Designing a minibinder against a bacterial plasmid stabilization protein

The target, a bacterial plasmid stabilization protein: MKVIFTPLAERQIGDLHRYITEASGFETGADRYIVRIVEYCLGLELFPERGRLRDDLLPGLRTIGFERRVTIAYLVMNDTLLIEGIYYGGQDIDGAYSD

The starting binder, 82 residues long: NVDFDSLSLESILKALKKLEKKSKGNKKFQKKVKIVIKEAKKNGVKSLEEFEKVLNKVAKKEGFSEKNQAHFVIFLKHFLAQ

Here is the predicted structure of the unmutated complex.
């Protein structure tokens, strides 16, 4: 199975990295946190269906938490696990998928 | 390898019908799928580019979010590539 990040998820990772760097003043710490998030996303392919199904947001969408502050939204399509979005803190995931 | 510049309307509709079926837990999105099927059929789309043009027009008219619009393209690509 292949793990792919959408352009939105890539942008959200970059925004999160910038946010943490600016808030802490510690870029190396932000780098390591982002690496851990990416590694966790890659590891989802081992048990792709363990995330909570959120068909109400998008058909087939699953969400799973990482260390209580990050919510990962992803889709499983054939042999691809697609990281659809990365949400940090109290970001409104329900609002992100609203029309 | 799938040639996204030379598809058939039949293959595109088959993918969209599968998406409609998978959308049963989301009535709002399923309604969007039905609209997109109708417009793809009306326009006789035979490529990803033609589908994206029709989808963009429908999305602007009906007010699809960017995530909902992108989901159509993502699903179509992955379904047809397999």
């Amino acid at each position: 199975m292949k793990v792919i990040f959408t352009p939105l998820a890539e942008r959200q990772i970059g925004d999160l990295h910038r946010y943490i760097t600016e808030a802490s003043g510690f870029e190396t710490g932000a780098d390591r946190y982002i690496v851990r998030i990416v590694e966790y996303c890659l590891g989802l392919e081992l048990f792709p269906e363990r995330g909570r199904l959120r068909d109400d947001l998008l058909p087939g969408l699953r969400t799973i938490g990482f260390e209580r502050r990050v919510t990962i939204a992803y889709l499983v399509m054939n042999d691809t696990l697609l990281i659809e979005g990365i949400y940090y803190g109290g970001q409104d995931i329900d609002g992100a998928y609203s029309d | 390898n799938v040639d996204f510049d030379s598809l058939s309307l039949e293959s595109i509709l088959k993918a969209l019908k599968k998406l409609e079926k998978k959308s049963k837990g989301n009535k709002k999105f399923q309604k969007k799928v039905k609209i997109v099927i109708k417009e793809a059929k009306k326009n006789g789309v035979k490529s990803l580019e033609e589908f994206e043009k029709v989808l963009n027009k429908v999305a602007k008219k009906e007010g699809f979010s960017e995530k909902n619009q992108a989901h159509f393209v993502i699903f179509l690509k992955h379904f047809l590539a397999q």

The site on the target takes in a loop from D55 to G60, a hydrophobic patch made of L58, P59, L75, M77 and L82, and nearby residues including L8, E84, Y87, Y97 and D99. The binder meets it mainly with helix 4, helped by helix 2 and neighboring loops. Every structure and every shift in binding described here comes from computation rather than experiment. Each design is made from, and compared with, the best one so far, called the parent.

1. Is binding lower or higher after K22L and K67I? Much lower, by prediction. In the parent, binder K67 on helix 4 hydrogen-bonds to target Y87 and rests against A96 and Y97, while binder K22 only grazes target P59. The edited binder cannot be placed reliably on the target. Losing the lysine at 67 is a plausible cause, but neither edit is tested alone.

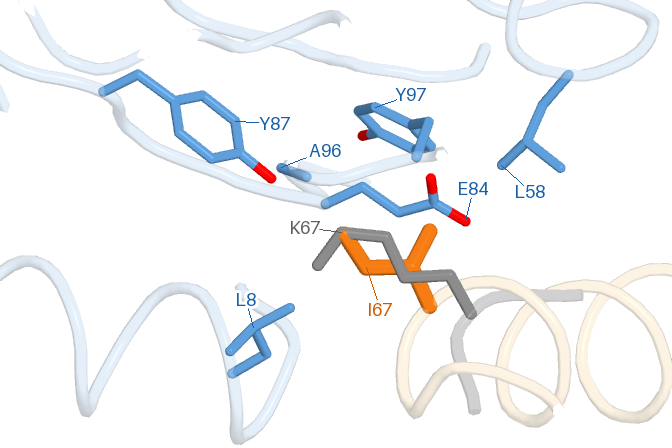
K67I, with the old side chain in gray, the new one in orange, and target residues including E84, Y87, A96 and Y97 in blue. Throughout, dashed lines are the polar contacts of just the one model drawn; the text follows the consensus of the predictions, so the two can differ.

2. Is G25K something I'd regret ordering? No, it is predicted to improve binding. Glycine and lysine at this loop position both just brush target D55, though a positive charge may suit the acidic surroundings. Elsewhere, binder K67 gains a salt bridge to target E84, and binder N68 moves its hydrogen bond from target D99 to the backbone of Y97. This design becomes the parent.

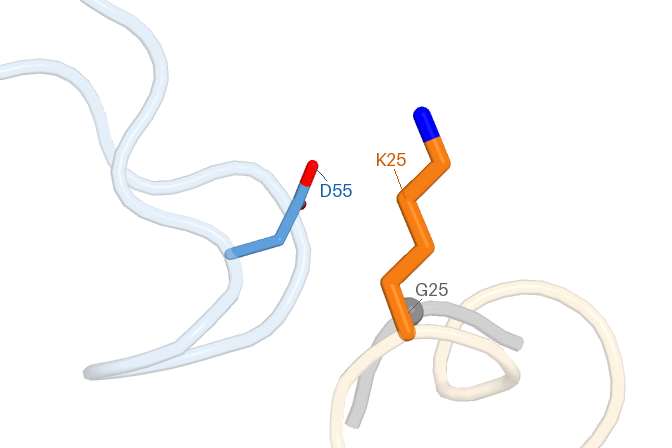
G25K beside target D55.

3. Which direction does binding move with A70R? Sharply downward in the prediction. Binder A70 on helix 4 has no lasting contact with the target, and arginine only skims target L8. Other contacts shift, and binder E66 stops packing against L8, but none of this clearly explains so large a drop.

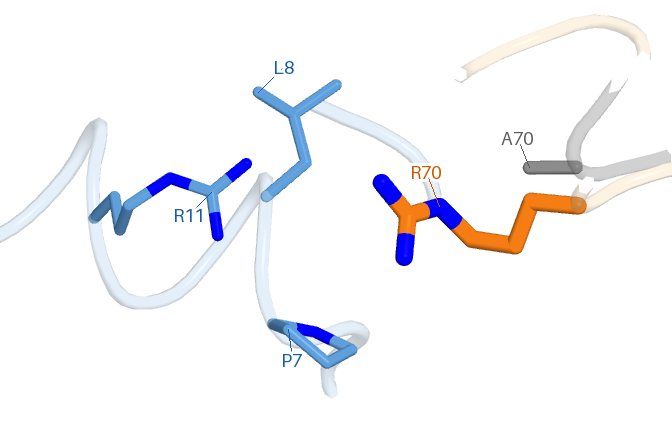
A70R with target P7, L8 and R11.

4. Does Q82H improve binding? No, predicted binding is far worse. Q82, the binder's last residue, lies against target N78 and hydrogen-bonds to it. With histidine, no dependable bound structure emerges. The ring may be a poor substitute for a flexible amide.

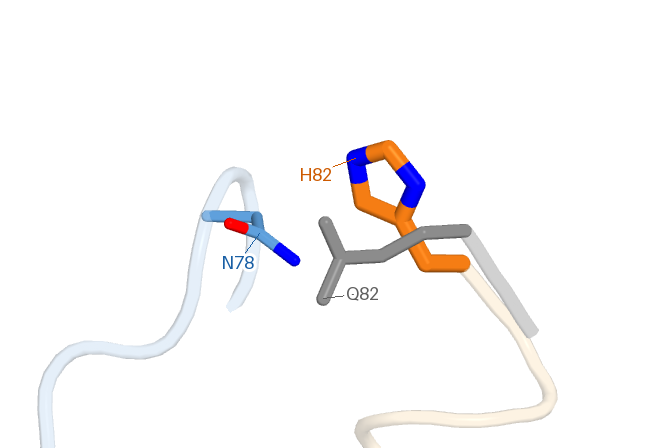
Q82H beside target N78.

5. True or false: with N68V, the binder binds less well than the parent? False; it is expected to bind about as well, and the parent stays. Binder N68 on helix 4 hydrogen-bonds to the backbone of target Y97, whereas valine lightly touches target D99. The salt bridges from binder K32 and K67 also go, perhaps offset by new hydrogen bonds from binder N26 and S65. The bond made by N68 seems dispensable.

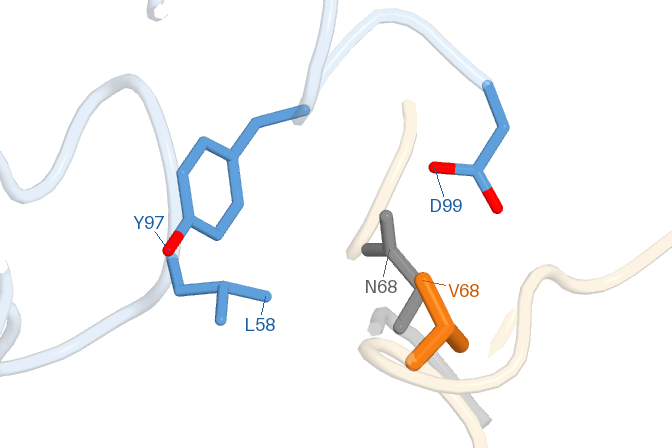
N68V with target L58, Y97 and D99.

6. Is binding lower or higher after S23H and E66Y? Computed binding is much lower. In the parent, binder E66 on helix 4 packs against target L8 and forms a salt bridge with R11, while binder S23 on helix 1 grazes target P59. The new complex is too uncertain to read. Tyrosine cannot keep the charge pairing and histidine may crowd the proline, so either could be responsible.

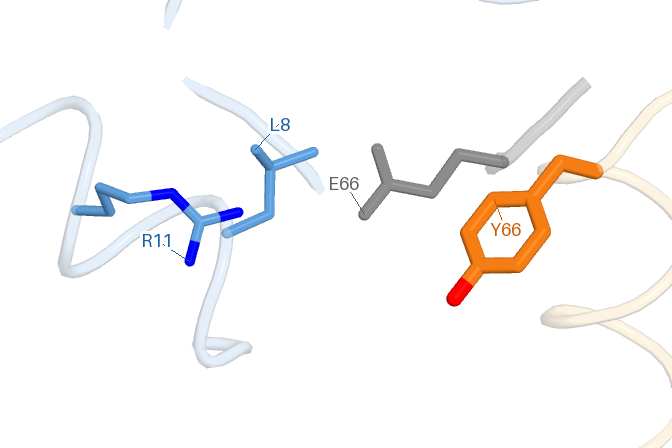
E66Y with target L8 and R11.

7. Would I regret ordering N68F? Probably, since predicted binding falls steeply. Phenylalanine cannot make the asparagine's hydrogen bond to target Y97, and the binder finds no convincing fit. Valine also lacks that bond yet is tolerated, so bulk is the likelier problem.

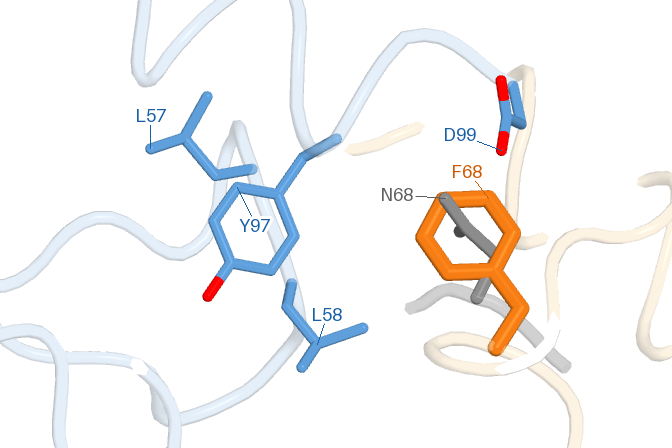
N68F with target L57, L58, Y97 and D99.

8. Which way does binding move with I37V? Nowhere; the prediction stays about flat. Neither side chain at this helix 2 position keeps contact with the target, so trimming a methyl group plausibly matters little. The edit is not kept.

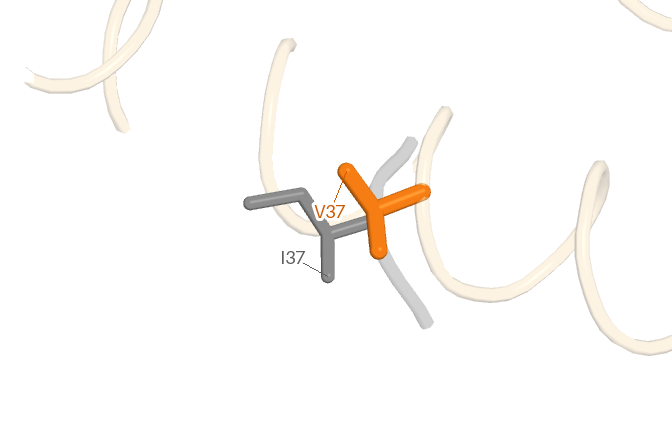
I37V, with no target residue near enough to draw.

9. Do N26H and N68F improve binding? No, they make modelled binding far worse. In the parent, binder loop residue N26 hydrogen-bonds to the backbone of target D55 and D56, and binder N68 to that of target Y97. The new design has no reliable placement. N68F is already very damaging alone, so this says little about N26H.

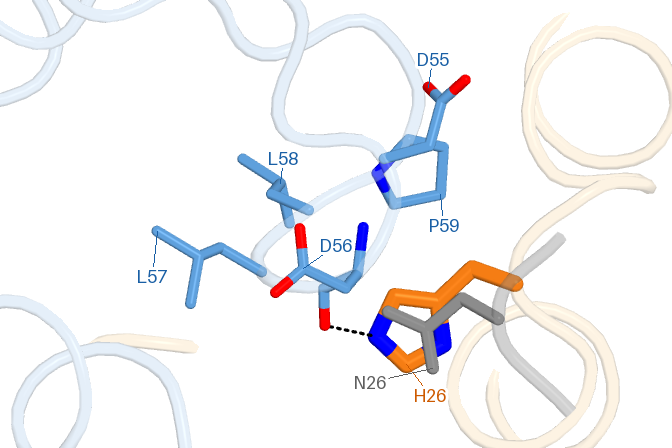
N26H beside the target loop from D55 to P59.

10. True or false: with H71F and H78R, binding falls short of the parent's? True, it is predicted to be weaker. Both edits lie on helix 4. Binder H71 packs against target L58 and L75 and hydrogen-bonds to the backbone of P59. Phenylalanine extends the packing to P59 and M77 but loses the bond. At binder position 78, arginine keeps the contact with target M77 and adds T80. The wider packing may not repay the lost hydrogen bond, though this design cannot separate the edits.

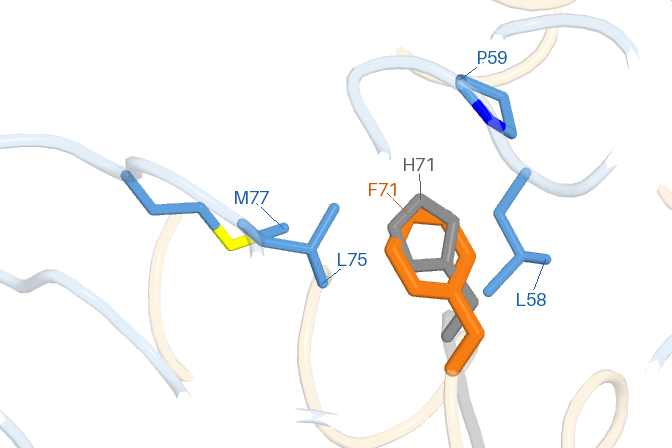
H71F with target L58, P59, L75 and M77.

11. Is binding lower or higher after S23L? Far lower, as computed. Binder S23 sits just within reach of target P59, and with leucine there is no trustworthy model of the complex. The position probably has room only for a small side chain, which would also fit the design containing S23H.

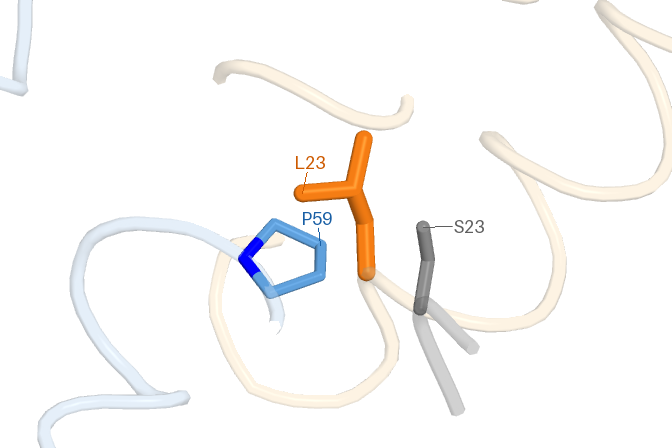
S23L beside target P59.

12. Would I regret ordering N68M with Q82K? Probably; expected binding is much worse. The edits remove the binder amides that hydrogen-bond to target Y97 and N78, respectively, and no clear binding arrangement remains. Each position has already proved sensitive to a single edit, so the blame cannot be assigned.

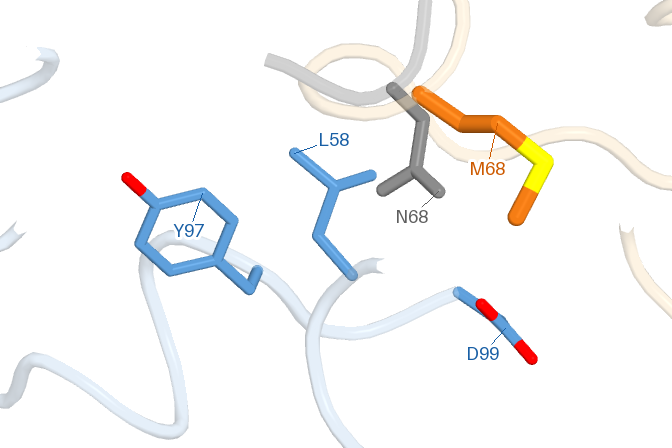
N68M with target L58, Y97 and D99.

13. Where does binding go with E66P and K67S? A long way down, by prediction. In the parent, binder E66 pairs with target R11, while binder K67 pairs with target E84 and lies against Y97. The edited binder cannot be positioned with confidence. Both charges are gone, serine has little reach and proline may alter the start of helix 4, any of which could contribute.

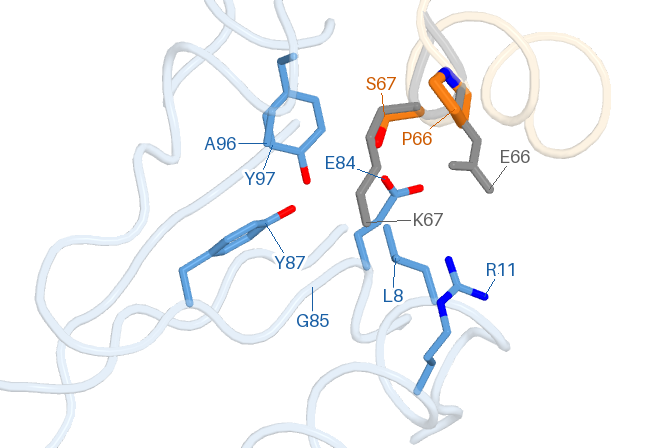
K67S and E66P with target residues including L8, R11, E84, Y87 and Y97.

14. Does F75M improve binding? Yes, in the prediction it does. Binder F75 on helix 4 makes no consistent target contact, while methionine just reaches target P59. Binder K22 now packs against P59 too, and binder N26 trades a backbone hydrogen bond with target D55 for one with L57. The flexible side chain may help the binder settle around this loop. The design, carrying G25K and F75M, becomes the parent.

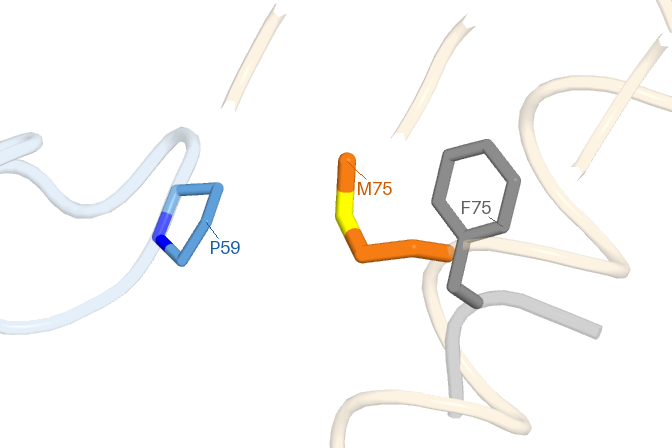
F75M beside target P59.

15. True or false: with H71F alone, the binder no longer binds as well as the parent? True, modelled binding is weaker. Both rings pack against target L58, P59 and L75, but only histidine hydrogen-bonds to the P59 backbone. With the edit now isolated, that bond is the likeliest reason histidine does better.

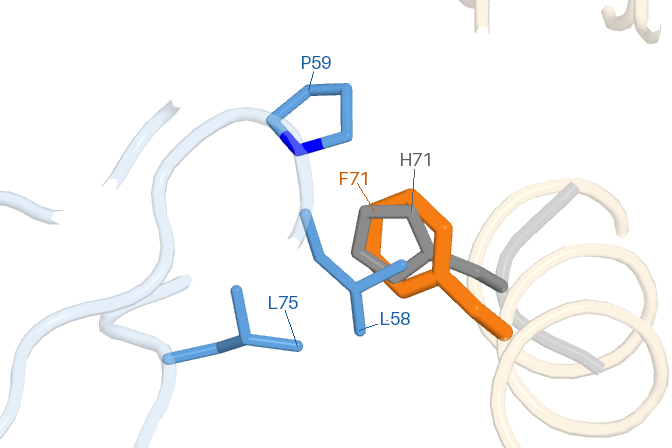
H71F with target L58, P59 and L75.

16. Is binding lower or higher after A70R and A81K? Higher, as predicted, and both helix 4 edits are kept. Binder R70 skims target L8 where alanine had no lasting contact, and position 81 only brushes target N78 before and after. Elsewhere, binder S23 now packs against target P59, and binder N26 returns its hydrogen bond from target L57 to D55. These contacts do not readily explain the gain. A70R alone did far worse in an earlier parent, so the difference may lie with A81K, F75M or the combination.

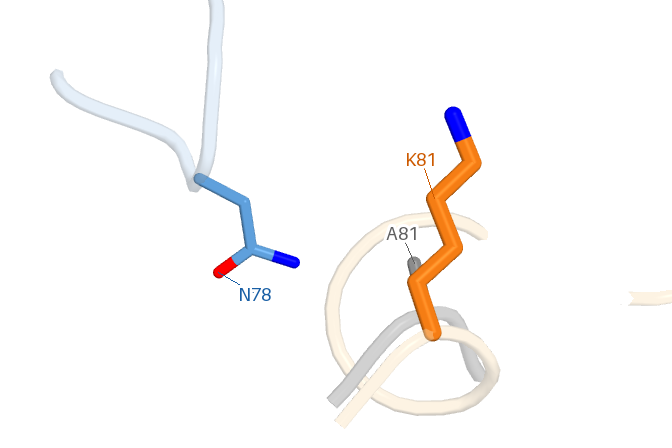
A81K beside target N78.

The best design carries G25K, A70R, F75M and A81K. It has a confidently modelled interface and is predicted to bind far better than the starting binder.

Its sequence: NVDFDSLSLESILKALKKLEKKSKKNKKFQKKVKIVIKEAKKNGVKSLEEFEKVLNKVAKKEGFSEKNQRHFVIMLKHFLKQ

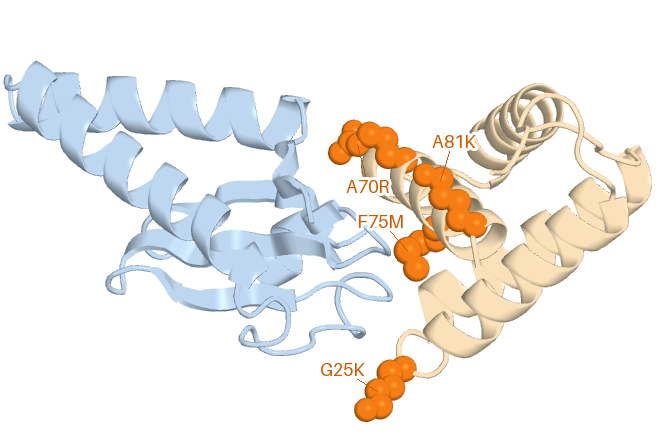
The whole final complex, with the target in pale blue, the binder in pale orange and the side chains that differ from the start as orange spheres.

What does this target want from a binder? The predictions favor covering its hydrophobic patch while meeting the polar groups around it. Binder F29, H71, I74 and H78 supply the packing, and histidine is preferred to phenylalanine at 71, apparently because it also bonds to the backbone of target P59. Around them, binder N26 holds the backbone of target D55 and D56, binder K32, S65 and N68 engage target D99, and binder K67 reaches target Y87 and Y97. Several of these roles rest on the modelled structure alone.

The favored edits lie at the margins of the interface: lysine at binder position 25, methionine at 75 and, in that background, arginine at 70 together with lysine at 81. The predictions argue against bulky side chains at 23 and 68, and against replacing Q82 with histidine. They also favor keeping the charged E66 and K67, though that evidence comes only from paired edits.